Q: What surface does this 69-residue minibinder cover on its target, the homing endonuclease I-ApeII from Aeropyrum pernix?

The target sequence is: MDQCLLEGYVAGIIDAEASLSVSIKIQEDLRCRVRVDPVFSITQDSKDVLNVVKNYFGCGRLMPKPGQEHLTLYVVDRLEALADCLIPKLDRLPLIVKKRGFEMFREIVLTLTRMKYRRVECCVIRDLVLKSYSLSSLNKKSKRKRSLEEILKIIPCDKAVEPPGER

The starting binder is: DLRAELIVAYFDAGNYDRANELFYRLLDDPDPDPAAVKLLFDYFRRLGGPRARRYYRRLRDYYGYYPDQ

Structure prediction before any mutation:
């Protein structure tokens, strides 16, 4: 398959079927008390389409879809894979339906990547949570376990970085 | 950046007082080299035991924002 034709095919599948989502999880032992977990996924009953997509990106994995195991899930959920593999190729695709969602998703992933192994800033995490809820609002089928207000109350954005404890 | 390597060397040698001093000098740096921070996360995760877990938790207090730590 010619490269332009392949890119058009993959872009069409992503526009129609992909989920660009950011999971927000409460984890009390983290300084900012929440996790921001970006996930790219596509669900299909046929592995043939998903193998084309996986081969195009060169990363991610296929697995049975949890709770609907007759379906197959293609998933990219590791931050490095999203930032270094998925996003550079998605940037080149002529997305239409998912273009705005991808732009928001990309910004979230790249911000998390820049934060890795650097001082954690909970106000940045709060902003990423806001953007994640905005992204999910583009999809009527998106469901969040907790309201945005509930999550924002947990994040210690207004607190100064605490001095180290016992040394 | 050699700070993390020096910290690890002092821990491996059992010189915990010097290792601790250098560890907190690194944490006091507002913009440390991410590679040094990663090396320390990997070291304490691999080492195990109560001392290593305390240092791992302190790293996480400053840098703990990774889904796959």
């Amino acid at each position: 398959m010619d490269q332009c034709l392949l890119e058009g095919y993959v872009a069409g599948i992503i526009d129609a079927e992909a989920s660009l989502s950011v999971s927000i999880k409460i984890q009390e032992d983290l300084r900012c008390r929440v996790r921001v977990d970006p996930v790219f996924s596509i669900t299909q009953d046929s592995k043939d389409v998903l193998n084309v997509v996986k081969n195009y990106f060169g990363c991610g994995r296929l697995m049975p879809k949890p709770g609907q195991e007759h379906l197959t899930l293609y998933v990219v959920d590791r931050l490095e894979a999203l930032a270094d593999c998925l996003i550079p190729k998605l940037d080149r695709l002529p997305l239409i339906v998912k273009k705005r969602g991808f732009e928001m998703f990309r910004e979230i992933v790249l911000t998390l990547t820049r934060m890795k192994y650097r001082r954690v800033e909970c106000c940045v995490i709060r902003d990423l949570v806001l953007k994640s809820y905005s992204l999910s609002s583009l999809n009527k089928k998106s469901k969040r376990k907790r309201s945005l207000e509930e999550i924002l109350k947990i994040i210690p954005c207004d607190k100064a970085v605490e001095p180290p404890g016992e040394r | 950046d050699l700070r993390a390597e020096l910290i690890v060397a002092y821990f491996d040698a059992g010189n915990y007082d010097r290792a601790n001093e250098l560890f907190y000098r690194l944490l006091d740096d507002p913009d440390p080299d991410p590679a040094a921070v990663k090396l320390l996360f990997d070291y304490f995760r691999r080492l195990g035991g109560p001392r290593a877990r305390r240092y791992y938790r302190r790293l996480r207090d400053y840098y703990g924002y990774y889904p796959d730590q």

A: It mainly covers a target loop running from Lys116 to Val120. The binder's third helix rests against target Tyr117 and Arg118, while the end of its fourth helix and the loop after it lie alongside. Other contacts reach target Asp29, Val36 and Arg167. All structures and outcomes here are computed by a model, with nothing measured in a lab.

Q: What does Tyr24→Trp do in the binder's second helix?

A: It is predicted to be helpful, and this design becomes the current lead. Both rings lie against target Arg167. The larger indole may offer the arginine more surface, though it gains no new partner.

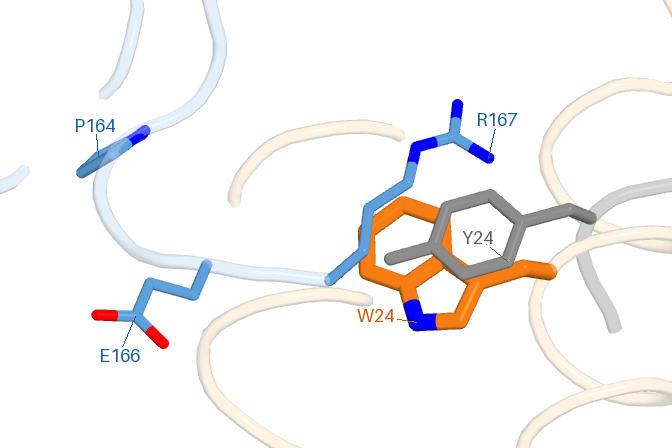
Tyr24→Trp, with the old side chain gray, the new one orange, and target Pro164, Glu166 and Arg167 blue. Each close-up shows one of several predicted models, with close polar atoms joined by dashes; only those that persist from model to model count as bonds in the text.

Q: What about Leu2→Ala + Asp61→Tyr + Tyr62→Val + Gly64→Asn?

A: The set is computed to be favorable, and all four edits carry forward. In the fourth helix, binder Asp61 only grazes the target, whereas Tyr61 settles against target Leu30, Arg31 and Glu162 through Pro164. In the following loop, Asn64 adds hydrogen bonds to the target backbone and contacts target Met115 and Val120. Binder Val62 keeps the tyrosine's contacts, and position 2 has no lasting ones. Positions 61 and 64 look influential, but this trial isolates neither.

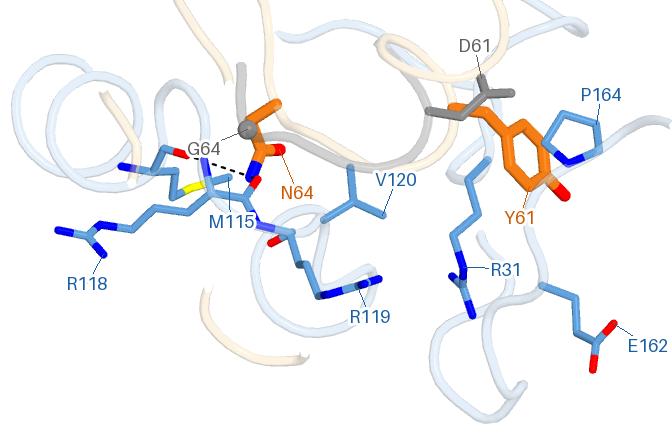
Asp61→Tyr and Gly64→Asn, with target Arg31, Met115, Arg118, Val120 and Pro164.

Q: How does Asn64→Ala fare?

A: It is probably a poorer predicted binder, so the current lead stays. Alanine keeps the backbone pairing with target Tyr117 and Arg118 and still touches Met115, but loses the side-chain hydrogen bonds and the contact with target Val120. A methyl group may be too small for this space.

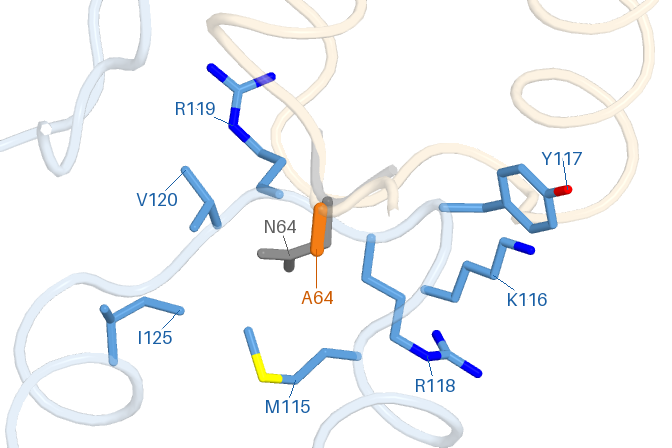
Asn64→Ala, with target Met115 through Val120 and Ile125.

Q: And Pro30→Glu + Tyr61→Arg + Asn64→Pro + Asp68→Pro?

A: This design is far less likely to bind, by the model, and is dropped. It cannot be placed reliably on the target, so its contacts are unknown. The edits remove the binder's Tyr61 ring, the hydrogen-bond donors of Asn64, and the Asp68 salt bridge to target Arg78. No single edit can be blamed.

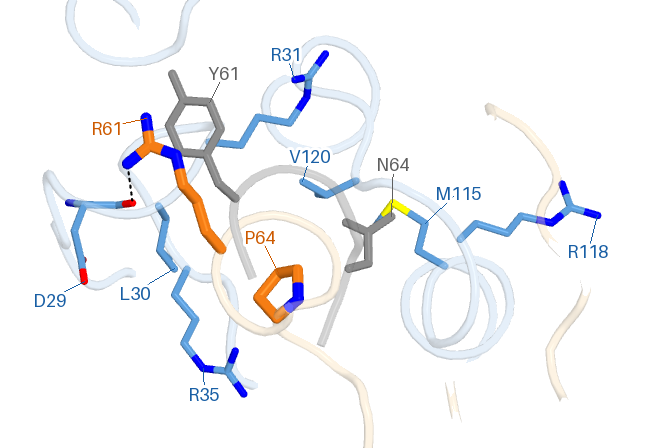
Tyr61→Arg and Asn64→Pro, with target Leu30, Arg31, Met115 and Arg118.

Q: What happens with Lys38→Trp, in the third helix?

A: It is predicted to destabilize the complex severely, so lysine stays. Either side chain rests on target Tyr117, and that contact alone doesn't explain the result. Elsewhere, binder Tyr61 loses target Leu30, Glu162 and Pro163, suggesting that the bulky ring disturbs how the binder sits.

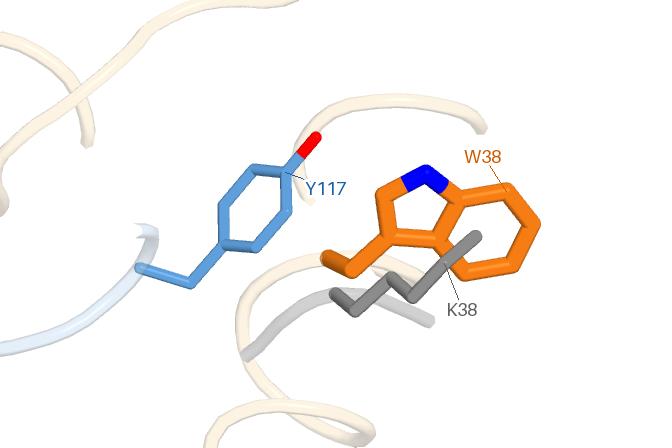
Lys38→Trp beside target Tyr117.

Q: What does Tyr66→Trp do in the binder's C-terminal loop?

A: The edit is computed to be unfavorable and is not kept. Tyrosine fits against target Arg35, Leu79 and Leu112, while tryptophan leaves both leucines and lies against target Gln27 and Arg35. The binder shifts, and its Trp24 and Asp28 lose target Arg167. The hydrophobic patch may not accommodate the larger ring.

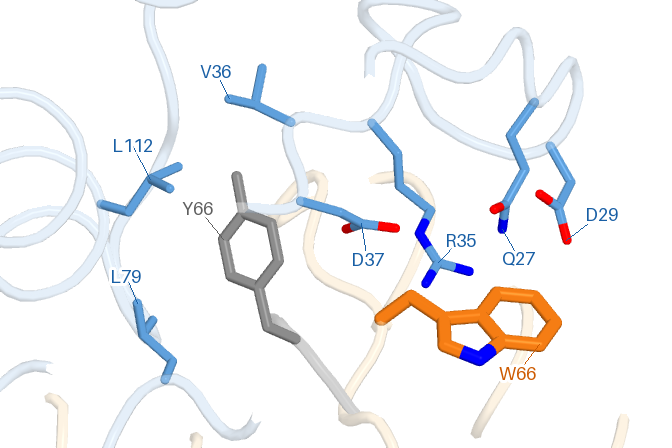
Tyr66→Trp, with target Gln27, Arg35, Leu79 and Leu112.

Q: How does Asn64→Val compare with the current lead?

A: It is a better predicted binder and takes over as the current lead. Valine gives up asparagine's side-chain hydrogen bonds but keeps the backbone pairing with target Tyr117 and Arg118. It holds on to target Met115 and Val120 and adds Lys116. Taken with alanine, this suggests that filling the space matters more than polarity. Valine's branched shape may also suit an extended backbone.

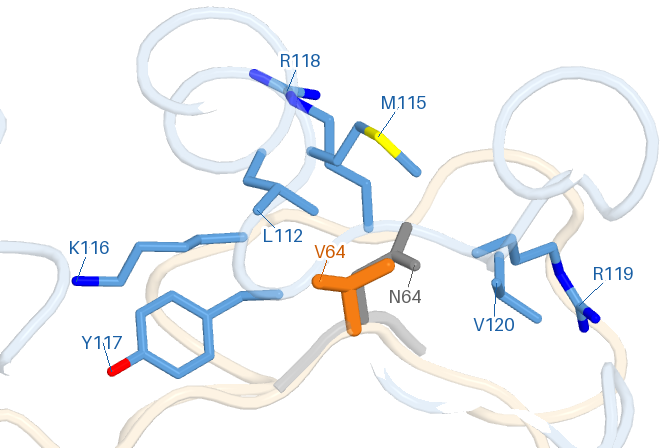
Asn64→Val, with target Leu112 and Met115 through Val120.

Q: What comes of Glu21→Ala + Lys38→Arg + Tyr61→Arg + Tyr63→Phe?

A: Together they are predicted to be slightly harmful, and none is kept. Binder Arg38 and Phe63 preserve the earlier contacts, and position 21 has no steady partner. Arg61 hydrogen-bonds to the backbone of target Asp29 and retains Arg31, but loses Leu30 and Pro164. Contacts with target Arg167 also go. Either loss could contribute.

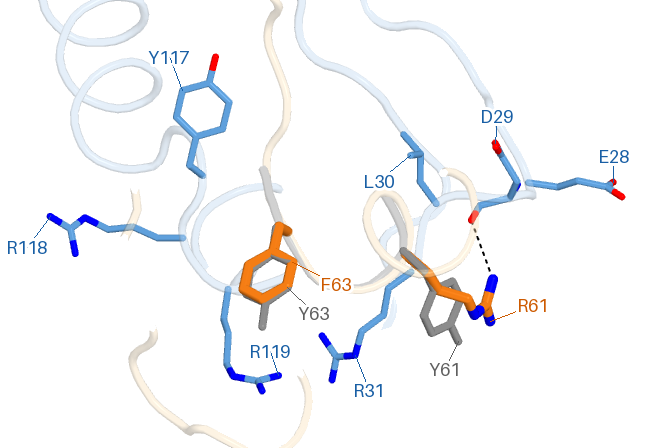
Tyr61→Arg and Tyr63→Phe, with target Asp29, Arg31 and Tyr117 through Arg119.

Q: And Val64→Pro on its own?

A: It is computed to be strongly unfavorable, so valine remains. The backbone pairing with target Tyr117 and Arg118 disappears, and the binder moves, bringing proline against target Leu30 and Arg35. Proline has no amide hydrogen to donate and restricts the chain's shape, which likely prevents that pairing.

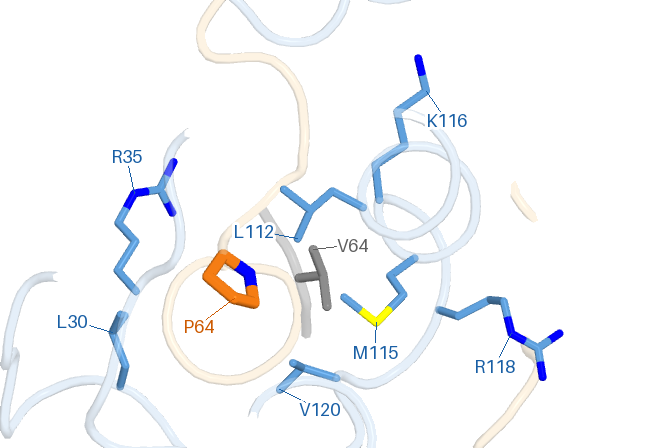
Val64→Pro, with target Leu30, Arg35, Met115, Arg118 and Val120.

Q: What about Pro34→Asp, early in the third helix?

A: By the model, it is less likely to bind, and proline stays. Proline rests against target Arg118; aspartate keeps that contact, adds a salt bridge to it and touches target Tyr117. However, binder Arg60 loses its salt bridge to target Asp29, and binder Tyr65 and Tyr66 lose contacts with target Arg35. The local gain seems outweighed by losses elsewhere.

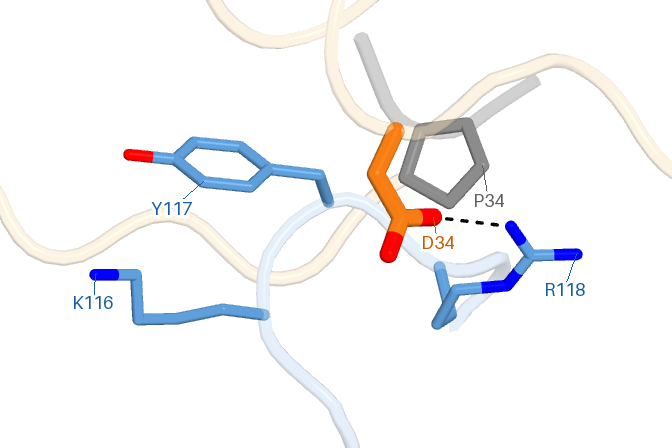
Pro34→Asp, with target Lys116, Tyr117 and Arg118.

Q: How does the trial of Asn20→Gln + Trp24→Leu + Leu27→Glu + Val37→Ile turn out?

A: It is predicted to be harmless but no gain, so the current lead stands. Neither Gln20 nor Leu24 holds the target, and the binder's ring contact and salt bridge with target Arg167 vanish. Binder Glu27 keeps the hydrogen bond to target Arg119, which uses the binder's backbone and so needs no particular side chain. Ile37, like valine, meets target Tyr117.

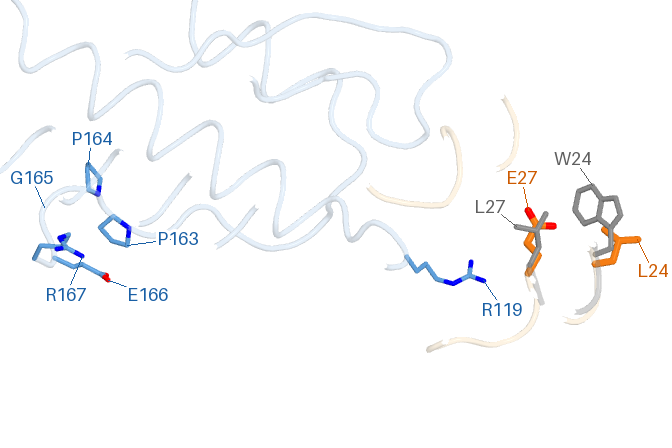
Trp24→Leu and Leu27→Glu, with target Arg119 and Pro163 through Arg167.

Q: What about Lys38→Val + Arg60→Trp + Tyr61→His + Tyr66→Gln?

A: This is a far poorer predicted binder, and the edits are discarded. The model finds no dependable placement, so the new contacts are unknown. In the current lead, binder Arg60 forms a salt bridge with target Asp29 and a hydrogen bond with target Gln27, and tryptophan cannot supply that charge. Glutamine at 66 also removes the ring that covers target Leu79 and Leu112. Both are plausible causes, but the four edits cannot be separated.

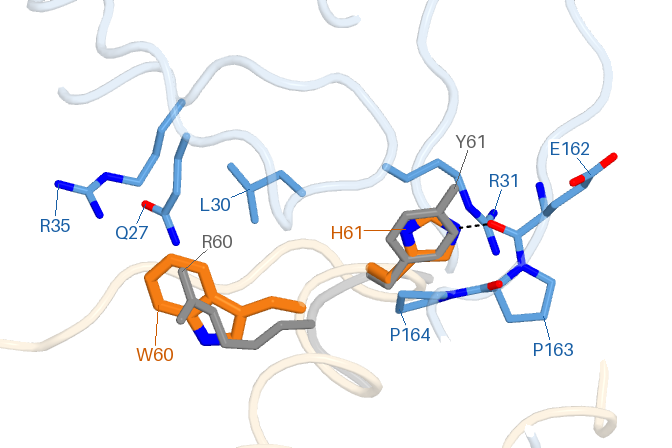
Tyr61→His and Arg60→Trp, with target Gln27, Leu30, Arg31, Arg35 and Glu162 through Pro164.

Q: What does the reversal Trp24→Tyr do?

A: It is computed to be about neutral, and tryptophan is retained. Tyrosine makes no lasting contact here, and binder Asp28 also loses target Arg167. The earlier benefit of tryptophan may depend on context, fading once binder positions 61, 62 and 64 have changed.

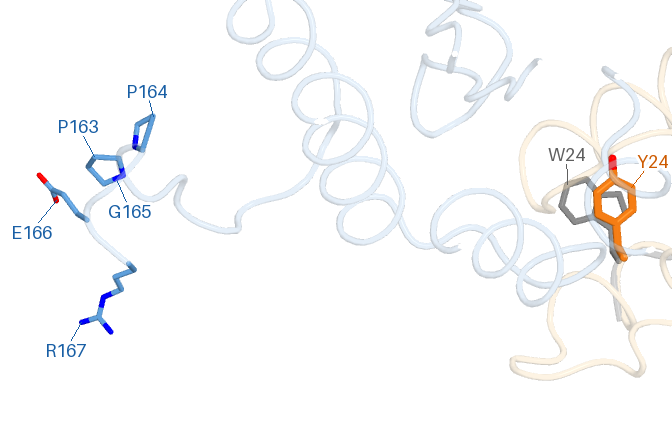
Trp24→Tyr, with target Pro163 through Arg167.

Q: How does Tyr61→Asn fare?

A: It is about as likely to bind, by the model, and tyrosine stays. Asparagine loses target Leu30 but still touches target Arg31 and Pro164, and it adds hydrogen bonds to Arg31 and to the backbone of target Asp29. These polar contacts may make up for the missing ring, so this position does not seem to require an aromatic side chain.

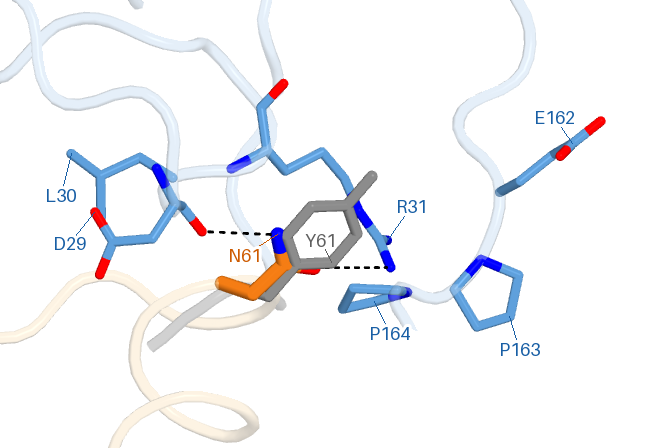
Tyr61→Asn, with target Asp29 through Arg31 and Glu162 through Pro164.

Q: And Asp28→Gln, at the end of the second helix?

A: It is predicted to leave the complex about as stable, and the current lead is unchanged. Aspartate forms a salt bridge with target Arg167, whereas the uncharged glutamine only brushes target Arg119. Binder Trp24 loses that same Arg167 too. With so little effect, the hold on this arginine appears dispensable.

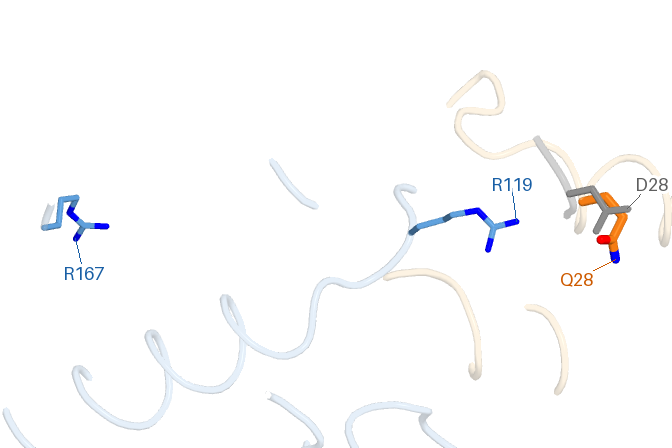
Asp28→Gln, with target Arg119 and Arg167.

Q: Which design is best overall?

A: It is the one from the Asn64→Val trial, a far better predicted binder than the start, with a confidently modelled interface. Relative to the start, it carries Leu2→Ala + Tyr24→Trp + Asp61→Tyr + Tyr62→Val + Gly64→Val.

Its sequence is: DARAELIVAYFDAGNYDRANELFWRLLDDPDPDPAAVKLLFDYFRRLGGPRARRYYRRLRYVYVYYPDQ

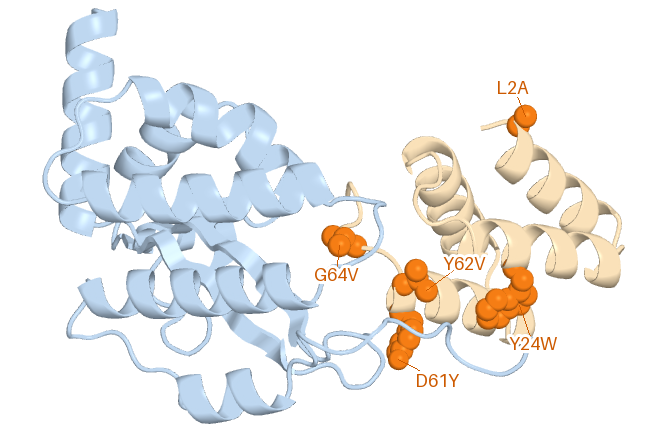
The whole final complex, with the target pale blue, the binder pale orange, and the side chains that differ from the start as orange spheres.

Q: So what does this target want from a binder?

A: The predictions favor backbone pairing along the target's loop, with binder position 62 bonded to target Val120 and position 64 to target Tyr117 and Arg118. At 64, valine does best of the residues tried, apparently by filling the space beside target Met115 and Val120. Binder position 61 accepts either tyrosine or asparagine, both of which reach target Arg31 and Pro164.

Around that core, the predictions favor keeping binder Tyr66 against target Leu79 and Leu112, Pro34 against target Arg118, and the slender Lys38 against target Tyr117. Binder Arg60 pairs with target Asp29, though no trial isolates its worth. Contacts from binder positions 24 and 28 to target Arg167 appear optional once the core is in place.

The single edits most worth avoiding are proline at 64 and tryptophan at 38, followed by tryptophan at 66, aspartate at 34 and probably alanine at 64.